The target is 8-oxo-dGTP diphosphatase from Paracoccaceae.

Target sequence: MTDVFETLGPWDDSGAFKAAVVLLKDRHGRILLQFRDDFPHVKSGGRWGYFGGEIEEGETARQAVIRETAEEIGINIPSNAFHPFVRVISTSQKGHQHYVFICEQPIDPSDIELAEGAGFAFFNKSQLDQFDLIPIVRQVVDHYFETRT

Starting minibinder sequence: MKDFSIEDGSDDLKLYLHNKKSKDEAIDIMIEKNKKFFLNVLKARGKEVSVEEAKRLIKEAPEEFGFDVRFLKDVDKEEEKQ

Predicted starting complex, target first:
Amino acid sequence: MTDVFETLGPWDDSGAFKAAVVLLKDRHGRILLQFRDDFPHVKSGGRWGYFGGEIEEGETARQAVIRETAEEIGINIPSNAFHPFVRVISTSQKGHQHYVFICEQPIDPSDIELAEGAGFAFFNKSQLDQFDLIPIVRQVVDHYFETRT
Amino acid sequence: MKDFSIEDGSDDLKLYLHNKKSKDEAIDIMIEKNKKFFLNVLKARGKEVSVEEAKRLIKEAPEEFGFDVRFLKDVDKEEEKQ
Repeated sequence: MTDVFETLGPWDDSGAFKAAVVLLKDRHGRILLQFRDDFPHVKSGGRWGYFGGEIEEGETARQAVIRETAEEIGINIPSNAFHPFVRVISTSQKGHQHYVFICEQPIDPSDIELAEGAGFAFFNKSQLDQFDLIPIVRQVVDHYFETRT
Repeated sequence: MKDFSIEDGSDDLKLYLHNKKSKDEAIDIMIEKNKKFFLNVLKARGKEVSVEEAKRLIKEAPEEFGFDVRFLKDVDKEEEKQ
């Protein structure tokens, strides 16, 4: 079964880095984001992003997002809870393509075992406007609230 | 009867921090990197303060400002230090 992603903005297939990522939500529809680690040489500070990672050789985007979610938050979410949302190209990191899923299974914060990052939080829309999201994440989240709420 | 829901941007924010160093340092970093949000919340609660004072106030009594600060378990931290 092949996932179909609507294209958000310009698209070209020449990207060298492909990631599968997911919008996770709590039972109230607040968006789960990770606060990135701010290691010693990163002066710009932590930014907030969604979970996911590189699609490995021989993986589909769906396989990658299931694997990355399990690795990053310790939750094994059924494949059928992931729904294709959009595909998007980073304007700030050349060749970075994201295949974005929405997860329909609500996430309970007590189930999360965060493997990386400095933390996480669940945000409603107005809270998100006050935070520094990674630019591609901001683009996706804004589109989500415009079309899915 | 009309259902009531709170959708206001001033709703409590539950922060789940990874305790990689100290709890105070984790809060300090979170506030420093997200100071616009935290200063706005304090201002709405009648506190117009510096970032350094915001760190002190939130560490002392986060719930007074609508913050529910939780620290994740740190099993990996103990393993790294052995």

All structures and effects on binding described here are computational predictions, not measurements.

In the variant with glutamate in place of the binder's Leu13, the predicted interaction with the target is greatly weakened. This loop leucine rests against the target's Phe123 and Phe131, and with glutamate no reliable binding arrangement emerges. A charge probably suits this aromatic patch poorly. The starting design remains the baseline, the best design so far.

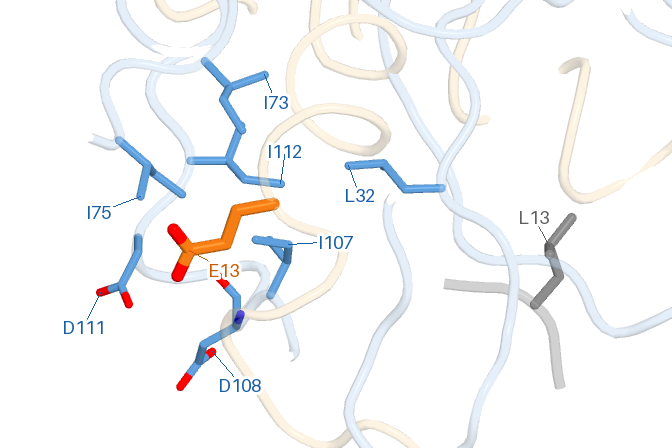
Glutamate (orange) in place of Leu13 (gray), overlaid on the earlier pose, with target residues including Leu32, Ile73 and Ile107 in blue. Dashes in these pictures mark polar contacts in a single prediction; only those that persist from model to model count as bonds in the text.

Lysine in place of Leu17 shifts predicted binding unfavorably. The leucine, on the binder's first strand, only grazes the target's Ala118 and Gly119, yet the variant cannot be placed with confidence. Such slight contact does little to explain the loss.

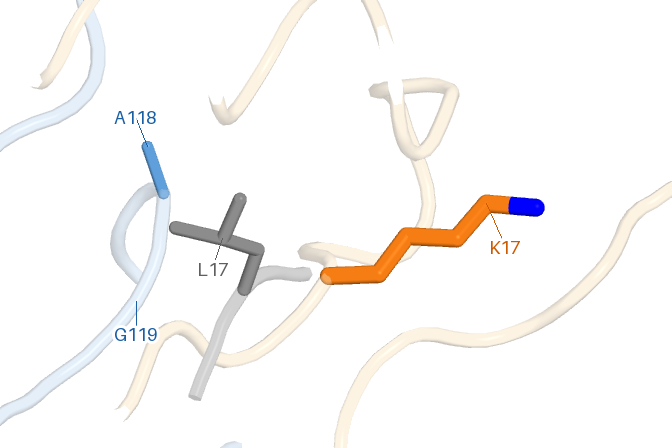
Lysine in place of Leu17, overlaid on the earlier pose beside the target's Ala118 and Gly119.

With valine in place of Phe71, the binder is predicted to bind much more strongly. Neither residue at this second-strand position touches the target consistently, so the effect is presumably indirect. The binder's Leu15 gains contact with the target's Trp48, while its His18, Asn34 and Leu72 lose packing against the target's Ala118, Trp48 and Phe120, respectively. This variant becomes the baseline.

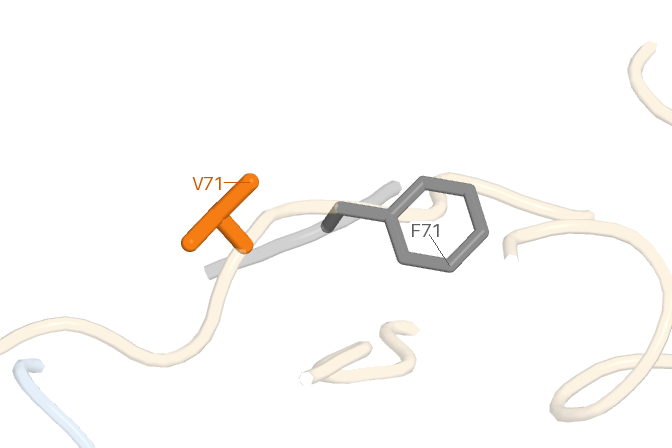
Valine in place of Phe71, with the old binder overlaid on the new pose and no target residue close enough to draw.

The complex with phenylalanine in place of the binder's Leu13 is expected to be far looser than the baseline complex. The ring keeps the target's Phe123 and Phe131 but trades Gln127 for Ala121, and the binder shifts. Since both glutamate and phenylalanine fare badly, the site seems to require leucine's shape as well as its hydrophobicity.

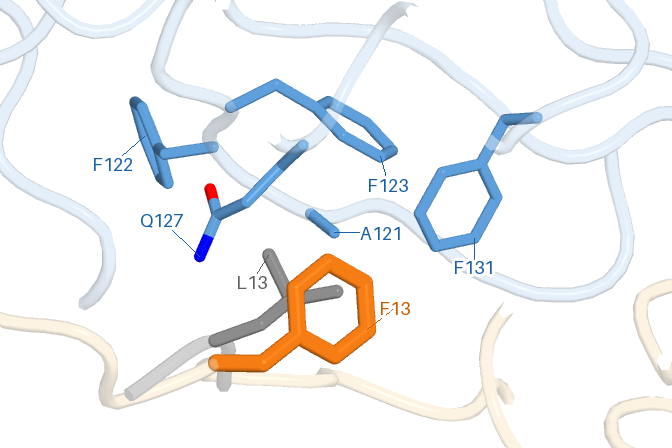
Phenylalanine in place of Leu13, among target residues including Ala121, Phe123, Gln127 and Phe131.

Given valine in place of Phe37, the binder is expected to bind much worse. Both side chains reach from the second helix to the target's Gln130 and Phe131, but valine probably covers them less fully. The binder's Leu15 also loses the target's Trp48, and new contacts from the binder's Tyr16 and His18 do not compensate.

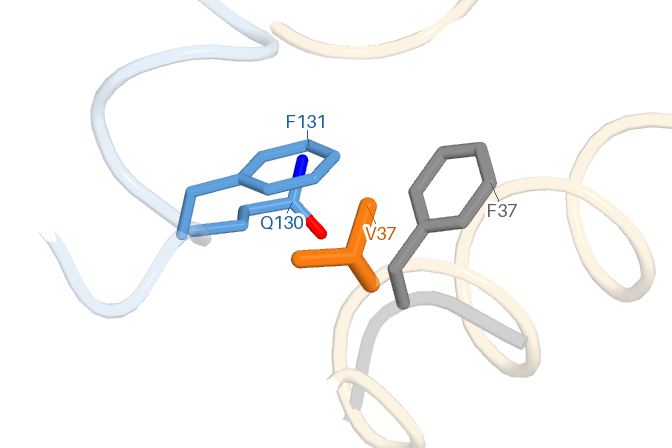
Valine in place of Phe37, beside the target's Gln130 and Phe131.

In the variant with asparagine in place of Lys33, the modelled interaction is weakened. This first-helix lysine lies against the target's Phe35, Asp38 and Gly46 and forms a salt bridge with Asp38. Asparagine retains only Phe35 and Gly46, and the pose changes, suggesting that length or charge matters here.

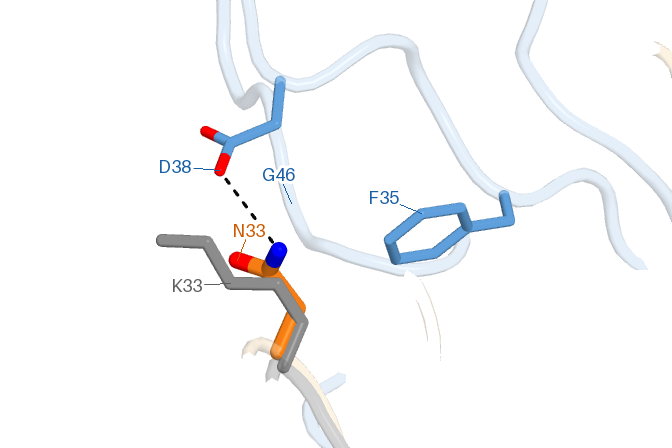
Asparagine in place of Lys33, with the target's Phe35, Asp38 and Gly46.

Asparagine in place of Asp3 moves predicted binding sharply in the unfavorable direction. The swap removes a charge from a binder loop position that has no lasting target contact before or after. The binder's His18 gains packing against the target's Ala118, but the contacts leave the loss unexplained.

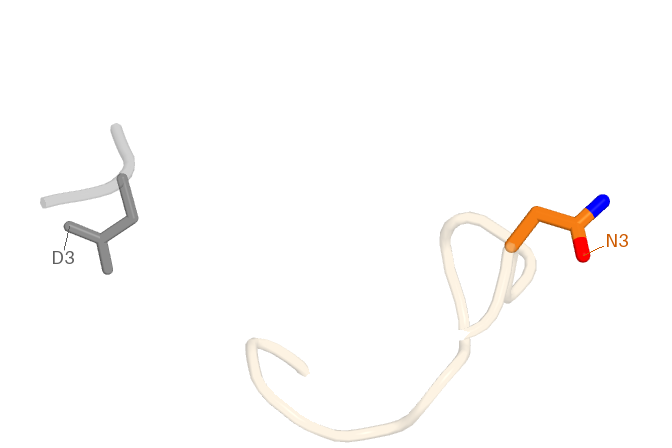
Asparagine in place of Asp3, with the old binder overlaid on the new pose and no target residue within drawing range.

With tryptophan in place of Leu15, the binder is predicted to bind much more weakly. The first-strand leucine touches the target's Trp48, whereas tryptophan also reaches Ala121 and Phe131. The binder moves, which suggests that the bulky indole fits only at a cost to the surrounding interface.

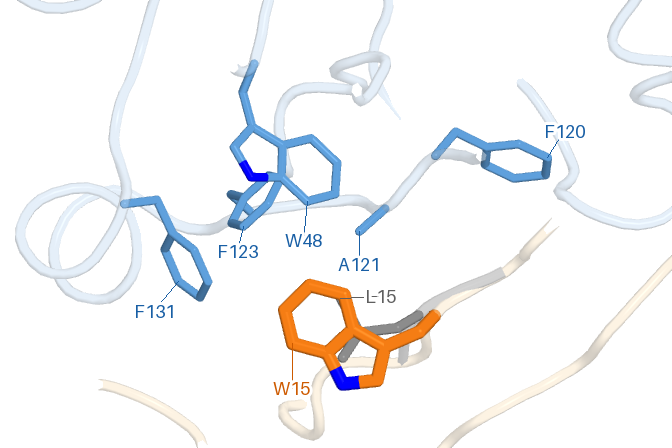
Tryptophan in place of Leu15, among target residues including Trp48, Ala121 and Phe131.

The complex with leucine in place of the binder's Lys81 is predicted to be about as tight as the baseline complex. Neither side chain at this fourth-helix position engages the target steadily, consistent with a neutral result. The swap is not carried forward.

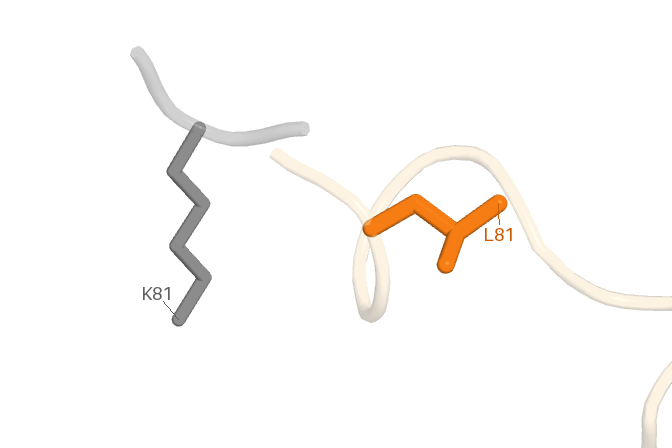
Leucine in place of Lys81, with the old binder overlaid on the new pose and no target residue near enough to show.

Given phenylalanine in place of Asn34, the binder is expected to bind far worse. This loop asparagine hydrogen-bonds to the target's Trp48 and touches Phe131. Phenylalanine contacts both, along with the target's Phe35 and Asp132, but cannot make the hydrogen bond, and the pose shifts. Broader contact, here and elsewhere, apparently does not replace that polar link.

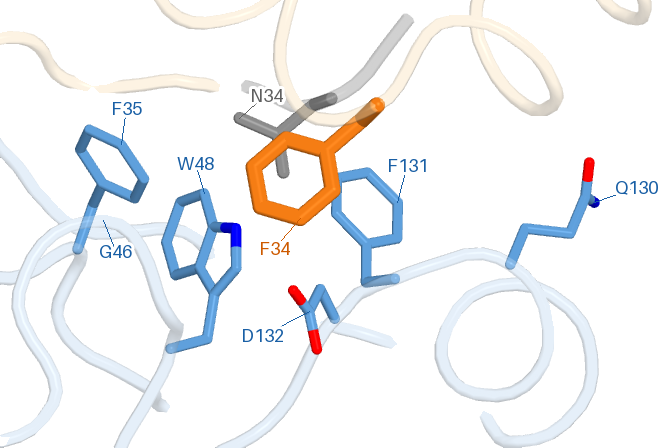
Phenylalanine in place of Asn34, among target residues including Phe35, Trp48, Phe131 and Asp132.

In the variant with tyrosine in place of Met30, the computed interaction is greatly weakened. Methionine extends from the first helix onto the target's Phe35 and Trp48; tyrosine keeps both and adds Ala118. No lost contact accounts for the result, although a flexible chain may fit these aromatics better than a rigid ring.

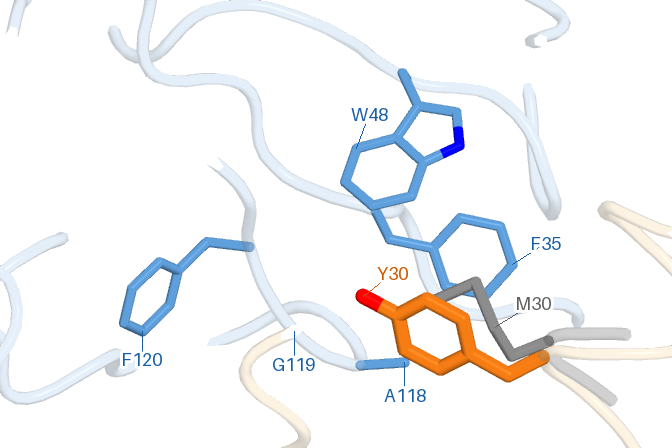
Tyrosine in place of Met30, near target residues including Phe35, Trp48 and Ala118.

Isoleucine in place of Asn34 causes a large unfavorable shift in predicted binding. It touches only the target's Phe35, giving up Phe131 and the hydrogen bond to Trp48 as the binder repositions. Two differently shaped hydrophobic residues now share the loss of this bond, strengthening the inference that it matters.

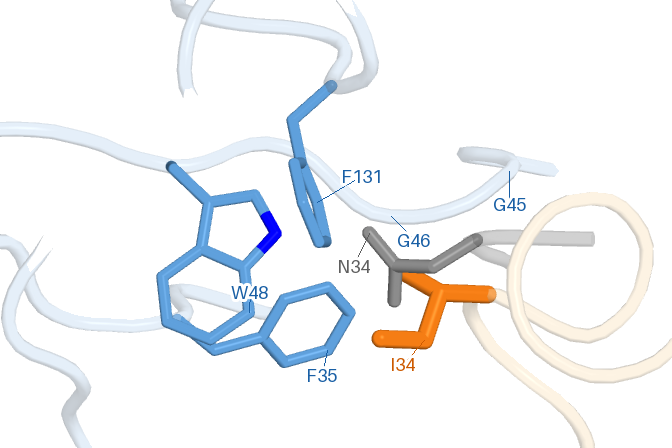
Isoleucine in place of Asn34, near target residues including Phe35, Trp48 and Phe131.

With leucine in place of Lys33, the binder is predicted to bind far more weakly. Leucine keeps the target's Phe35 but loses Gly46 and the Asp38 salt bridge. In the altered pose, the binder's first strand gains contacts while its Asn34 loses the target's Phe131. Like asparagine, leucine lacks lysine's reach and charge, which may explain both results.

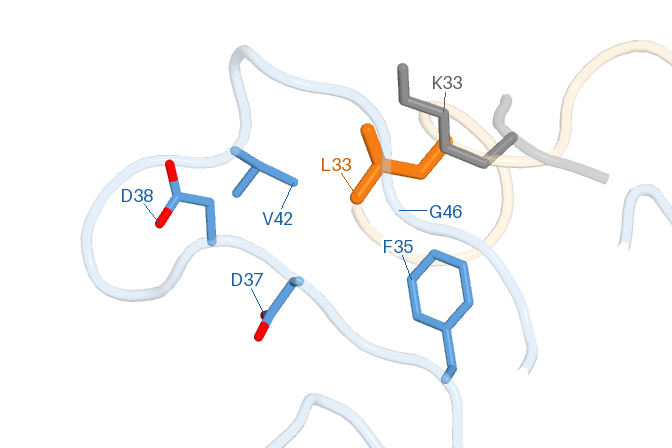
Leucine in place of Lys33, with target residues including Phe35, Asp38 and Gly46.

The complex with phenylalanine in place of the binder's Tyr16 is expected to be much looser than the baseline complex. Both first-strand residues lie against the target's Pro109 and Phe120 and form a backbone hydrogen bond with Phe120. Removing the hydroxyl shifts the pose, but these unchanged contacts do not reveal why.

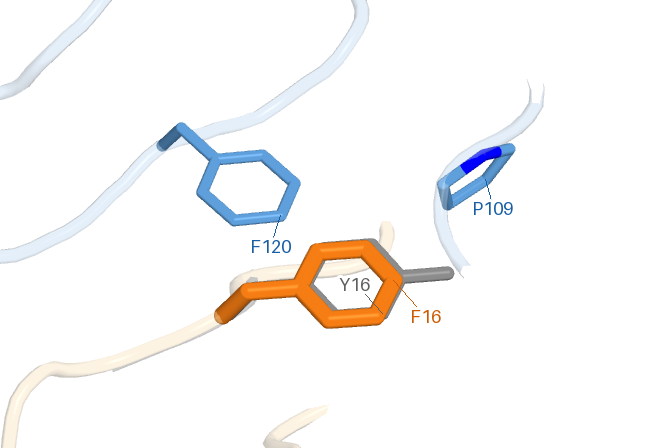
Phenylalanine in place of Tyr16, beside the target's Pro109 and Phe120.

Given glutamate in place of Lys36, the binder is predicted to bind much worse. The second-helix lysine leans on the target's Gln130, whereas glutamate holds no stable contact and the binder moves. Repulsion from the target's nearby Asp129 is one possible cause.

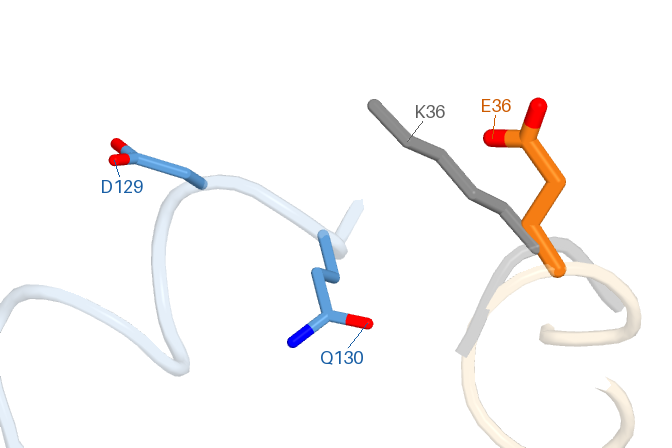
Glutamate in place of Lys36, beside the target's Asp129 and Gln130.

In the variant with tryptophan in place of Phe37, the predicted interaction is strengthened. Tryptophan preserves contact with the target's Gln130 and Phe131 and extends to Gln127. Together with the loss seen for valine, this suggests that a broad aromatic face suits this stretch of the target. The swap joins the baseline.

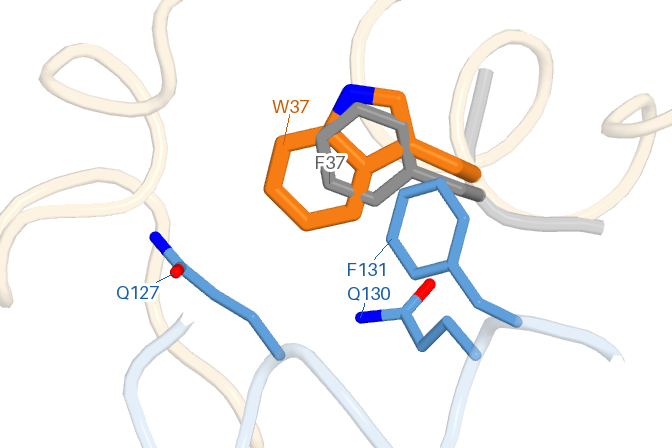
Tryptophan in place of Phe37, with the target's Gln127, Gln130 and Phe131.

The best design overall carries valine in place of Phe71 and tryptophan in place of Phe37. It has a confidently modelled interface and is predicted to bind far better than the starting design.

Final sequence: MKDFSIEDGSDDLKLYLHNKKSKDEAIDIMIEKNKKWFLNVLKARGKEVSVEEAKRLIKEAPEEFGFDVRVLKDVDKEEEKQ

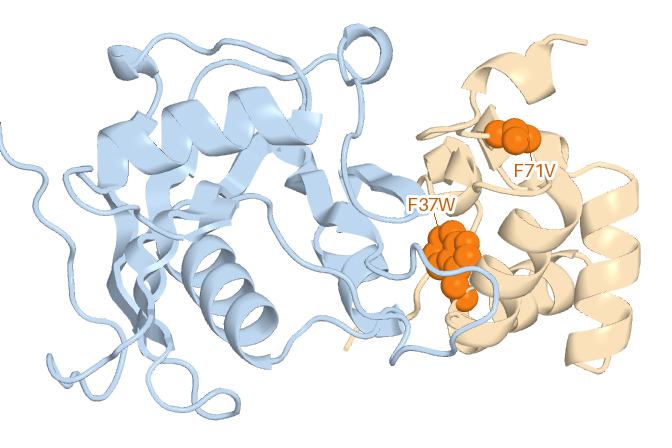
The whole final complex, with the target in pale blue, the binder in pale orange and side chains that differ from the start as orange spheres.

The predictions favor a binder that covers the target's aromatic residues with closely fitted, nonaromatic hydrophobic side chains: Leu13 against the target's Phe123 and Phe131, Leu15 against its Trp48, and Met30 against its Phe35 and Trp48. Binder position 37 instead favors a large ring, with tryptophan spanning the target's Gln127, Gln130 and Phe131. Away from direct contact, valine is strongly preferred to phenylalanine at binder position 71.

The favored design also keeps its polar residues. The binder's Tyr16 and His18 pair through their backbones with the target's Phe120 and Ala118, and its Asn34 hydrogen-bonds to the target's Trp48. The binder's Gly9 and Asn40, both untested, hydrogen-bond to the target's Gln127 and Gln130. Lysine is preferred at binder positions 33 and 36, although the salt bridge from Lys33 is absent in the final model, so its reach may matter more than its charge.

The predictions argue against glutamate at binder positions 13 and 36, aromatic swaps at 13, 15 and 30, hydrophobic residues at 34, and a small side chain at 37. They also counsel care with the binder's Asp3, Leu17 and Tyr16 hydroxyl, whose apparent importance is not evident from their contacts.